Mutating a minibinder against cubilin

The target is cubilin from Folsomia candida, possibly just one domain of it: MFEHRTSIGEDYFLTSGFALVTLNVGNAPSRGFRLEFYSSMFPDSQDLTSLQPLNTNIGNISYPVGGGNYRLNENALFVINPIVPAQRTVMFTRMDVEYGSVCQYDAVTIYNWFNNQYVQVAKVCGTSLPPLTTFESGVGLITFQSDSSVVGTGFDFEWV

The starting binder has 63 residues: MQARGWVFNNDGPVELDVDVEDDPDDPDALRVTITVERGDRERRFVYTIPKSVDDAAFLIPLN

Predicted starting complex, target first:
């Protein structure tokens, strides 16, 4: 049976505790693994601490915070959950992430919230700006991961 | 295959268990079961994802 979080509305994201779990599937099926519980925080991302998601109706993000190069072995999340539920356009205005032909090294992944799930709509890397994307209800997720070598200067994006 | 977890709007420890298996009903899908233990409460969340995606993300309520 597939379970949906139908009791989770936009107000729930703003006021209640939650976890985000990301899964990189790869091409090797595996059984069972355990996330060790952490009091974990993403360095250099204000939306990745034990604080609120990004709930402004429009906004912008520059990553890394303060400029410079992003770190190796980084995992960053940007949870976009505007207080008013309406369609938003996501526009990147700067992109400098290690290139790979399938973004196998460093990557920005974009998810739209649809049918009570985050649905991947893009995975991007390199220096070309991604095409405009849409968060249909305004709710979405942007993740960034970097591997153990080669860094760039990151990215900027807006939601309007 | 890797899984990572982050906690928002929450003080204190959370235990997450992520189990991934082939979906018994669809050979082109995976079943992902996420079990959350917090204090003396335990909840299970079950998802199906296509094998064709590289990355998936799940939002898990803690209360």
């Amino acid at each position: 049976m597939f379970e949906h979080r139908t009791s989770i509305g936009e107000d729930y994201f703003l006021t209640s505790g939650f976890a985000l779990v990301t899964l990189n599937v790869g091409n090797a099926p595996s059984r069972g693994f355990r996330l060790e519980f952490y009091s974990s925080m993403f360095p250099d991302s204000q939306d990745l601490t034990s604080l609120q998601p990004l709930n402004t109706n429009i906004g912008n993000i520059s990553y890394p915070v303060g400029g410079g190069n992003y770190r190796l072995n980084e995992n960053a999340l940007f949870v976009i959950n505007p207080i008013v539920p309406a369609q938003r356009t996501v526009m990147f205005t700067r992109m400098d992430v290690e290139y790979g032909s399938v973004c196998q090294y460093d990557a920005v992944t974009i998810y739209n919230w649809f049918n009570n799930q985050y649905v991947q709509v893009a995975k991007v890397c390199g220096t070309s700006l991604p095409p405009l994307t849409t968060f249909e209800s305004g709710v979405g997720l942007i993740t960034f991961q970097s591997d153990s070598s080669v860094v760039g200067t990151g990215f900027d994006f807006e939601w309007v | 295959m890797q899984a990572r977890g982050w906690v928002f709007n929450n003080d204190g420890p959370v235990e997450l268990d992520v189990d991934v298996e082939d979906d018994p009903d669809d050979p082109d899908a995976l079943r992902v079961t996420i079990t959350v233990e917090r204090g003396d409460r335990e909840r299970r969340f079950v998802y199906t994802i296509p094998k064709s995606v590289d990355d998936a993300a799940f939002l898990i309520p803690l209360n």

The site centers on the target's stretch from Gly17 to Val25. The binder's first and fifth strands both form backbone hydrogen bonds with it, while binder side chains rest against nonpolar target residues such as Phe18, Leu20, Val21, Leu23 and Phe33. All structures and changes in binding described here are computed predictions, not experimental observations. Each round mutates the best binder so far, called the parent, and is compared with it.

1. Is the variant with Phe8 to Leu and Phe58 to Thr predicted to bind worse than the parent? Yes, far worse. In the binder's first strand, Phe8 lies against the target's Phe18, Leu20 and Leu48; in the fifth, Phe58 covers the target's Val21 and Leu23. The variant has no reliable placement on the target. Smaller side chains probably leave these greasy surfaces poorly covered, though neither mutation can be blamed separately.

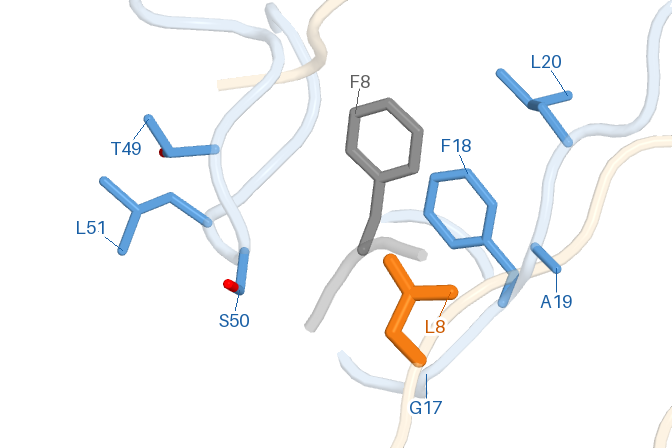
Phe8 to Leu, overlaid on the parent's pose near the target's Phe18, Leu20 and Leu51, with the old side chain gray, the new one orange and target residues blue. Here and below, any dashes link polar atoms that lie close in one sampled model; the text counts only contacts that most of the models share.

2. How does Val46 to Tyr stack up against the parent in predicted binding? Behind it. Val46, in the binder's fourth strand, only grazes the target's Met1, and with tyrosine the binding arrangement becomes uncertain. So faint a contact explains little, although the large ring might disturb the binder's own packing.

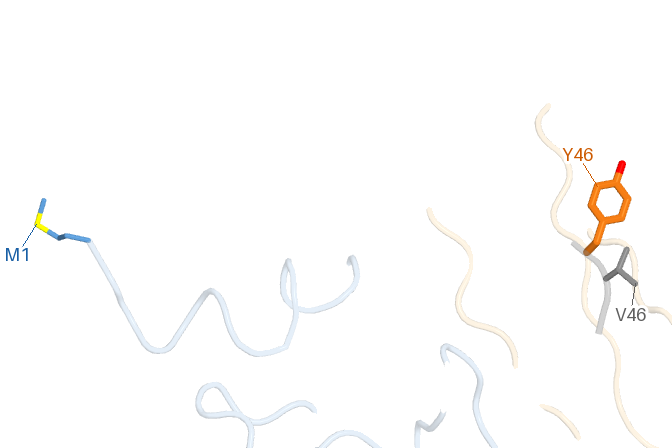
Val46 to Tyr beside the target's Met1.

3. Would Glu15 to Val be expected to tighten or loosen the grip on the target? Tighten it, and this variant becomes the parent. Glu15, in the second strand, forms a salt bridge with the target's Arg34, whereas valine makes no lasting target contact. Elsewhere, binder Leu30 gains the target's Pro29, and binder Leu59 leaves the target's Tyr118. These contacts do not clearly explain the gain. Valine favors strands and may steady the fold, while an exposed salt bridge is often worth little.

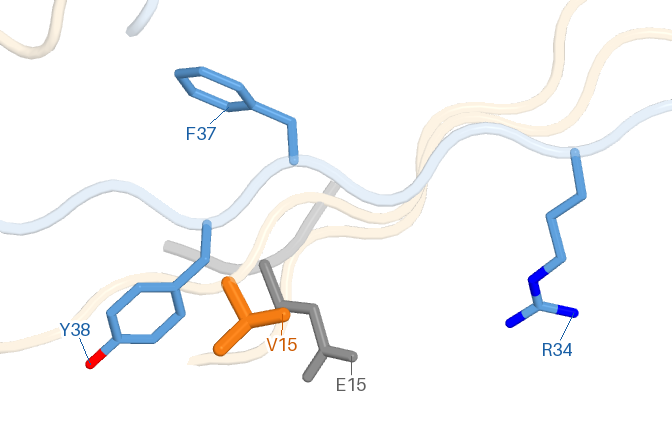
Glu15 to Val near the target's Arg34, Phe37 and Tyr38.

4. Is Asn9 to Gly predicted to be better, worse or the same for binding? Far worse. In the parent, Asn9 sits in the loop after the first strand and shares a backbone hydrogen bond with the target's Gly17. The variant finds no dependable pose. Glycine could make the same bond, so its extra flexibility is a plausible cause.

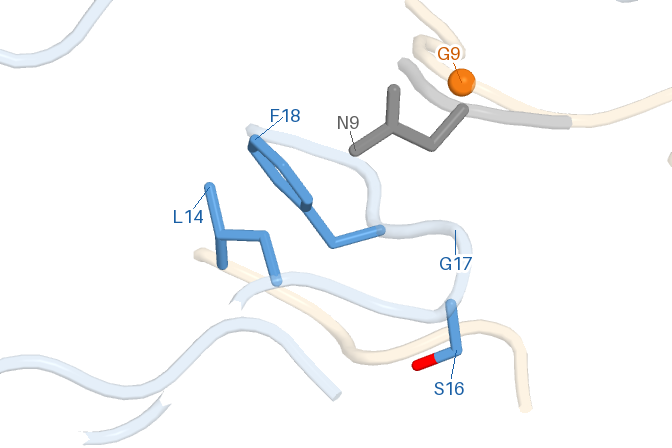
Asn9 to Gly, overlaid on the parent's pose near the target's Ser16, Gly17 and Phe18.

5. Does combining Gly5 to Ile with Asp55 to Val make predicted binding worse? Yes, much worse. Gly5, in the first strand, lightly touches the target's Leu20, Val21 and Phe37. Asp55, in the fifth, hydrogen bonds with the target's Asn24 and Gln120 and forms a salt bridge with its Lys123. No trustworthy pose remains. Crowding at position 5 or lost polar contacts at 55 could be responsible, and this round cannot separate them.

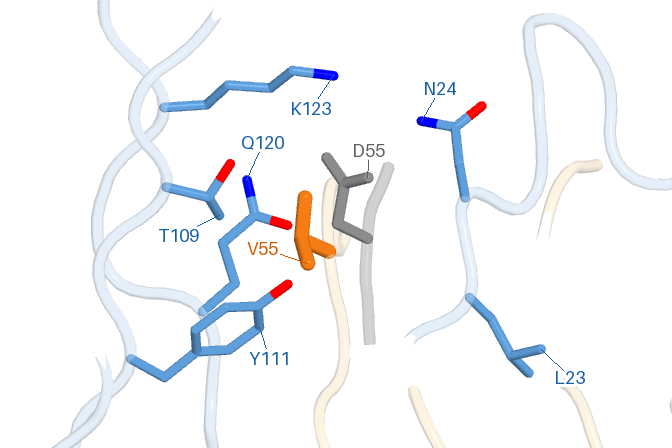
Asp55 to Val, overlaid on the parent's pose near the target's Asn24, Gln120 and Lys123.

6. Where does Gly5 to Gln stand against the parent in modelled binding? Far behind it, with no settled pose. Even without a side chain, Gly5 brushes the target's Leu20, Val21 and Phe37. Both polar glutamine and nonpolar isoleucine appear in much weaker predictions, which suggests a lack of room. Position 5 could therefore account for round 5, leaving the effect of Val55 unknown.

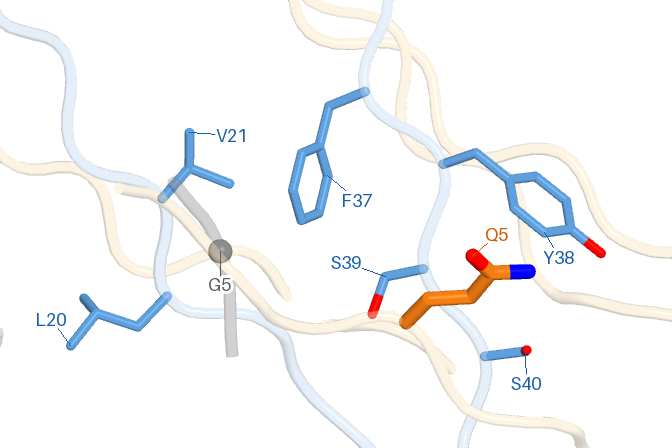
Gln in place of Gly5, overlaid on the parent's pose near the target's Leu20, Val21 and Phe37.

7. Would Asn9 to Gly together with Asn63 to Asp tighten or loosen the predicted grip? Loosen it greatly. Asn63, the binder's last residue, just reaches the target's Ser16 and Gly17, close to where binder Asn9 bonds. The variant cannot be placed with confidence. Since Gly9 does this alone, all we learn about Asp63 is that it offers no rescue.

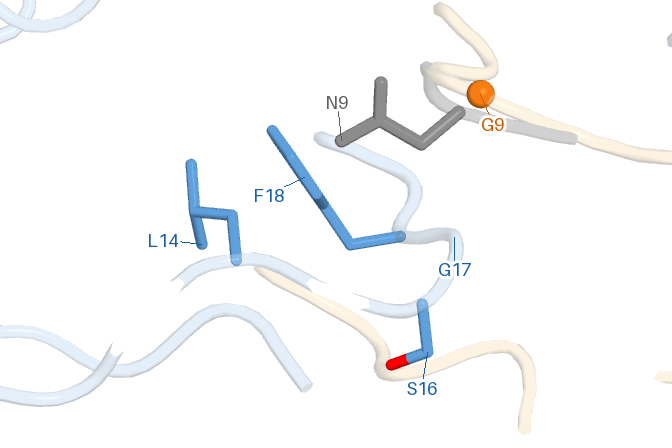
Asn9 to Gly, overlaid on the parent's pose beside the target's Leu14, Ser16 and Gly17.

8. Is the variant with Val15 to Phe and Val18 to Ala expected to bind better, worse or the same? About the same, so the parent stays. Both positions lie in the second strand. Phe15 reaches the target's Arg34, Glu36 and Tyr38, where valine has no regular partner. Position 18 trades packing on the target's Leu23 for packing and a backbone hydrogen bond with its Phe33. Binder Asn9 and Ile60 also pick up the target's Ser16 and Val21, respectively. Gains and losses may cancel; added contacts need not improve a prediction.

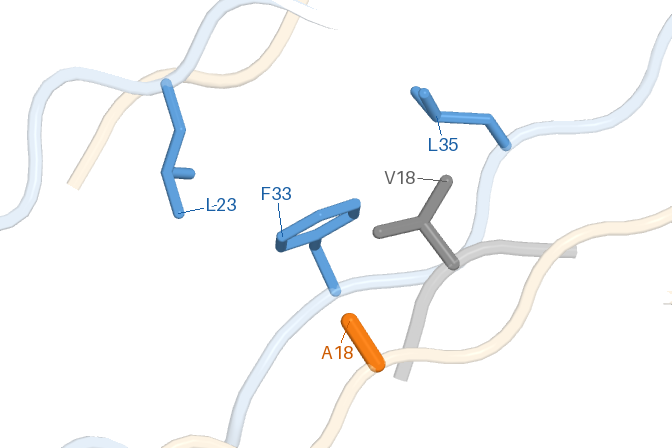
Val18 to Ala near the target's Leu23, Phe33 and Leu35.

9. Is Trp6 to Asp worse than the parent in computed binding? Yes, by a wide margin. Trp6, in the first strand, bonds through its backbone to the target's Leu20 and spreads its rings over the target's Thr22, Leu48, Asn75 and Leu77. With aspartate the pose is unresolved. A short, charged side chain probably cannot cover this partly nonpolar patch and would be costly to bury.

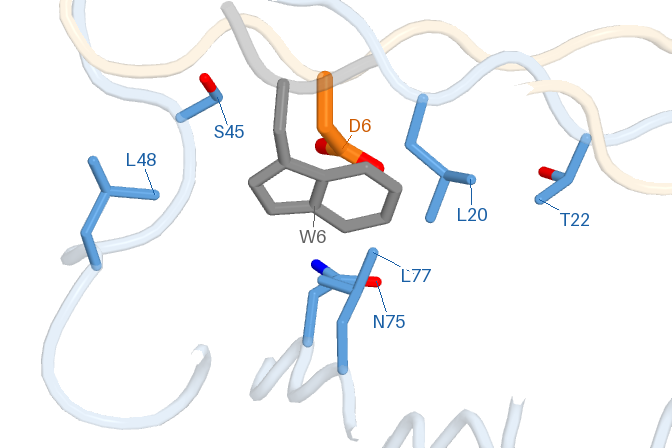
Trp6 to Asp near the target's Leu20, Thr22, Leu48 and Leu77.

10. How does Trp6 to Phe compare with the parent in predicted binding? It falls far behind, again without a credible pose. Phenylalanine is aromatic and uncharged, so charge cannot be the whole story at position 6. Both replacements are smaller than tryptophan, suggesting that its full breadth is needed to span the target's Thr22, Leu48, Asn75 and Leu77.

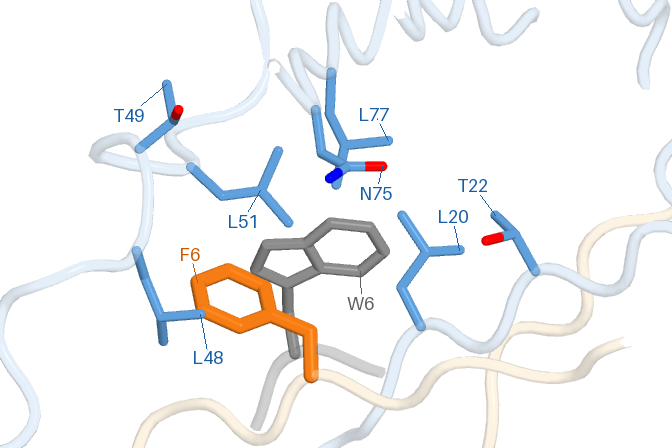
Trp6 to Phe, overlaid on the parent's pose near the target's Thr22, Leu48, Asn75 and Leu77.

11. Should Gln2 to Lys tighten or loosen the modelled grip? Loosen it. At the start of the first strand, both residues make the same backbone hydrogen bond with the target's Asn24. The contacts do not explain the decline, though the added positive charge may be unwelcome.

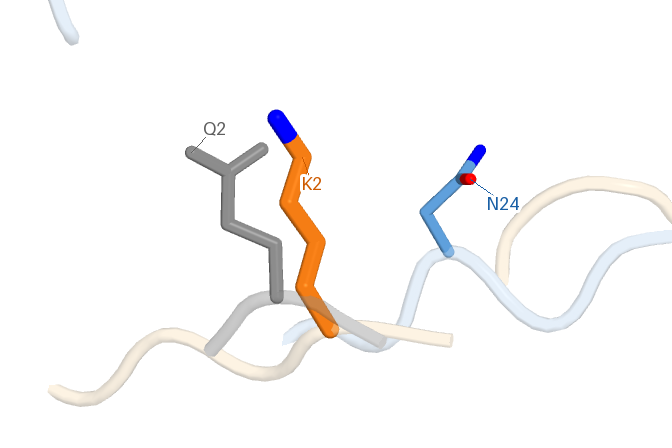
Gln2 to Lys beside the target's Asn24.

12. Does pairing Asn10 to Asp with Asp22 to Asn leave predicted binding better, worse or the same? Much worse, and the pose becomes doubtful. Binder Asn10, in a loop, skims the target's Met41, while Asp22, in the second strand, has no consistent target contact. The pair moves a negative charge from one site to another, but such sparse contacts reveal neither the cause nor which mutation matters.

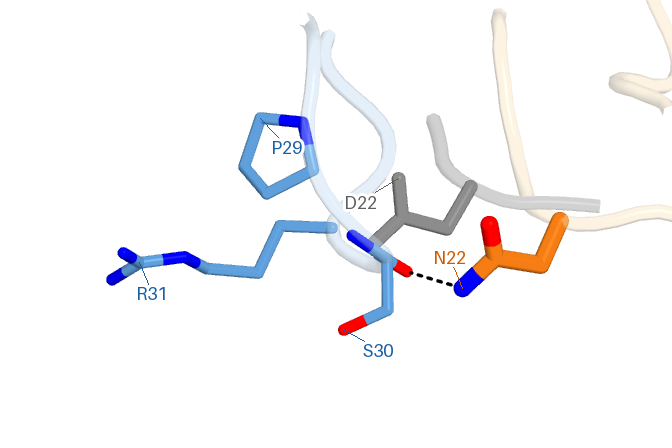
Asp22 to Asn near the target's Pro29, Ser30 and Arg31.

13. Is Val7 to Glu expected to bind worse than the parent? Yes, far worse. Val7 lies between Trp6 and Phe8 in the first strand, in slight contact with the target's Phe18, Ala19 and Met41. The glutamate variant has no convincing pose. A charge probably suits these nonpolar neighbors poorly, and glutamate is also less inclined to form a strand.

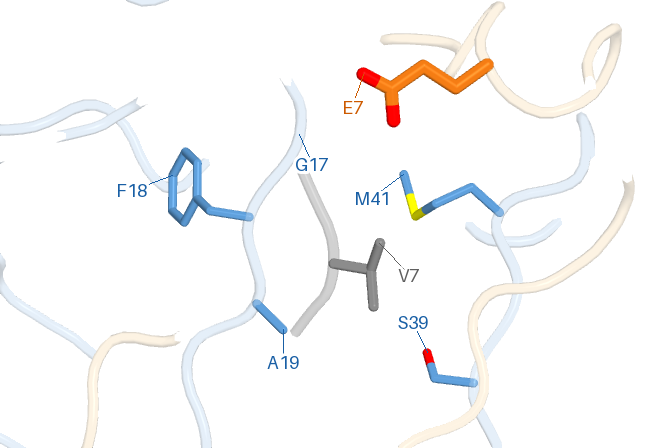
Val7 to Glu, overlaid on the parent's pose near the target's Phe18, Ala19 and Met41.

14. How does the variant with Val14 to Met and Ala56 to Glu measure up in predicted binding? Far below the parent, with its placement uncertain. Val14, in the second strand, has no stable target partner. Ala56, in the fifth, shares a backbone hydrogen bond with the target's Leu23. A larger, charged residue could upset that pairing, but methionine's contribution cannot be excluded.

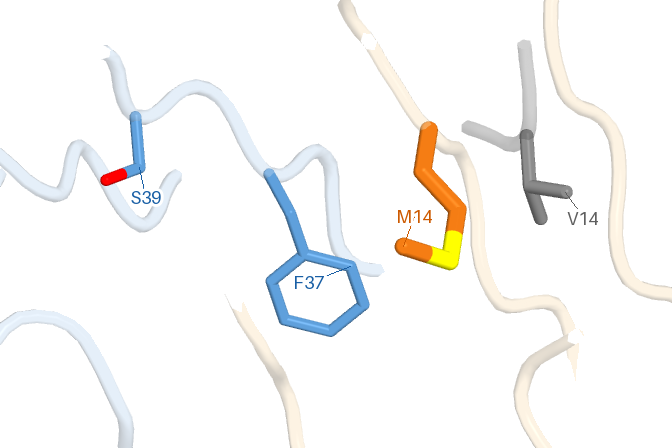
Val14 to Met near the target's Phe37 and Ser39.

15. Would Leu59 to Met plus Ile60 to Arg tighten or loosen the computed grip? Loosen it sharply. In the fifth strand, Leu59 rests on the target's Phe18, and Ile60 bonds through its backbone to the target's Ala19. The variant lacks a well-defined pose. Replacing branched, nonpolar side chains with flexible ones, one of them charged, may unsettle this strand, though their separate effects are unknown.

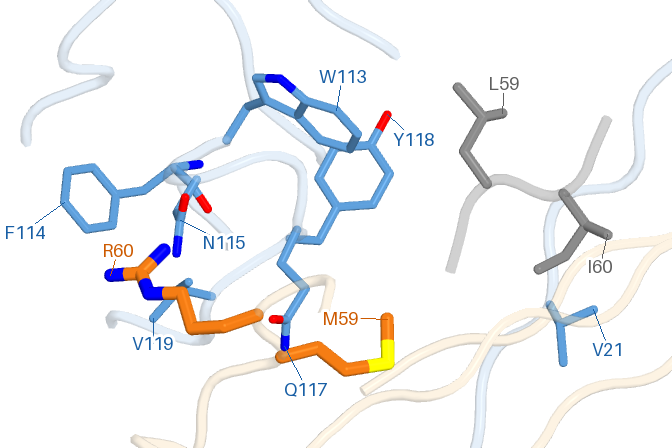
Leu59 to Met and Ile60 to Arg, overlaid on the parent's pose near the target's Val21, Trp113 and Tyr118.

16. Is Leu62 to Phe better, worse or the same in predicted binding? Far worse. In the binder's final loop, Leu62 makes a backbone hydrogen bond with the target's Gly17 and nestles against its Gly17, Phe18 and Ala19. Phenylalanine yields no reliable pose. Both residues are hydrophobic, so the likelier problem is the size and shape of the rigid ring.

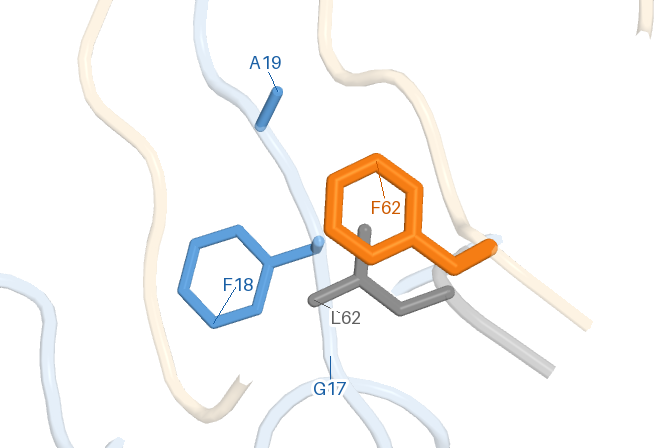
Leu62 to Phe beside the target's Gly17, Phe18 and Ala19.

17. Does Val7 to Leu bind worse than the parent in the prediction? Yes, worse. Leucine packs against the target's Ala19 and Phe37, going beyond valine's light touch, but binder Leu30 loses the target's Pro29. The longer side chain may nudge the binder out of position. Together with round 13, this suggests that position 7 prefers a compact, strand-favoring residue, with charge more damaging than extra length.

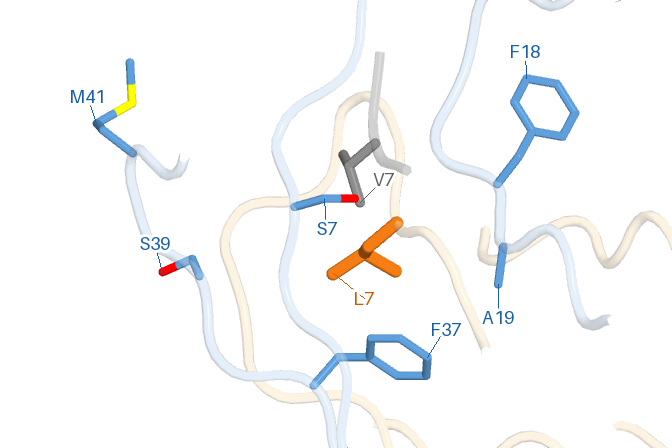
Val7 to Leu near the target's Ala19, Phe37 and Met41.

18. How does the variant with Asp54 to Leu and Asp55 to Val stack up in predicted binding? Far ahead, and it becomes the parent. Loop position 54 keeps its backbone hydrogen bond with the target's Val25. Position 55 gives up the target's Asn24, Gln120 and Lys123 and packs against its Trp113, Ser137 and Val139. The pose shifts: binder Gln2, Ala3 and Arg4 gain the target's Asn116, Leu23 and Trp113, respectively, while binder Arg4, Trp6 and Leu30 lose its Asn75, Leu77 and Pro29. Removing the two negative charges plausibly lets this corner settle onto a more hydrophobic surface, though the credit belongs to the pair. Val55 also appears in round 5, which strengthens the suspicion that Ile5 causes that decline.

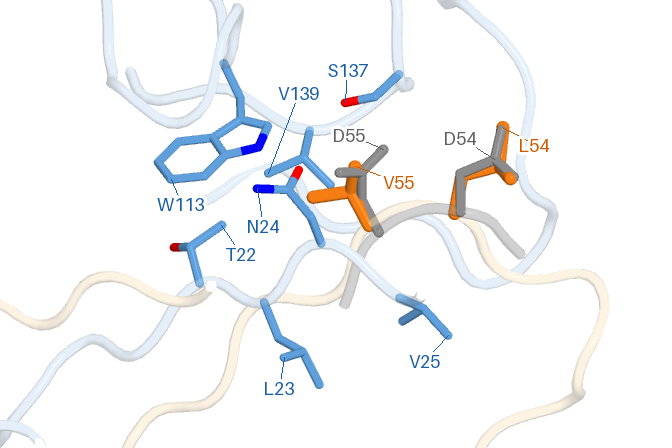
Asp54 to Leu and Asp55 to Val, with the old binder overlaid on the new pose near the target's Val25, Trp113, Ser137 and Val139.

The best design carries Glu15 to Val, Asp54 to Leu and Asp55 to Val, and is predicted to bind far better than the starting one, with a confidently modelled interface: MQARGWVFNNDGPVVLDVDVEDDPDDPDALRVTITVERGDRERRFVYTIPKSVLVAAFLIPLN

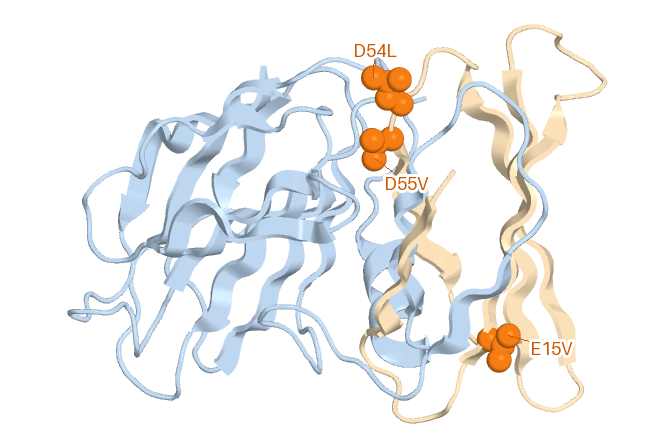
The final complex, with the target pale blue, the binder pale orange and side chains that differ from the start shown as orange spheres.

The predictions favor a binder that pairs its backbone with the target's Gly17 to Val25, through binder positions 2, 4, 6 and 8 and positions 54, 56, 58, 60 and 62. In the final model, binder Val18 and Leu16 also pair with the target's Phe33 and Leu35.

Around this framework, they favor well-fitted nonpolar side chains. Position 6 wants tryptophan, which ends up against the target's Leu20, Met41, Phe42, Trp113 and Tyr118. Phe8, Phe58, Leu59 and Ile60 seem worth keeping, although they are tested only in pairs. Leu54 with Val55 is preferred to two aspartates, with Val55 meeting the target's Trp113 and Val139, and valine is preferred to glutamate at 15.

The predictions also favor keeping Gln2, Gly5, Val7, Asn9, Val46 and Leu62, though these are all tested before the pose shifts. They argue against added bulk at 5, 7, 46 or 62, a smaller residue at 6, glycine at 9, and new charges in the first strand.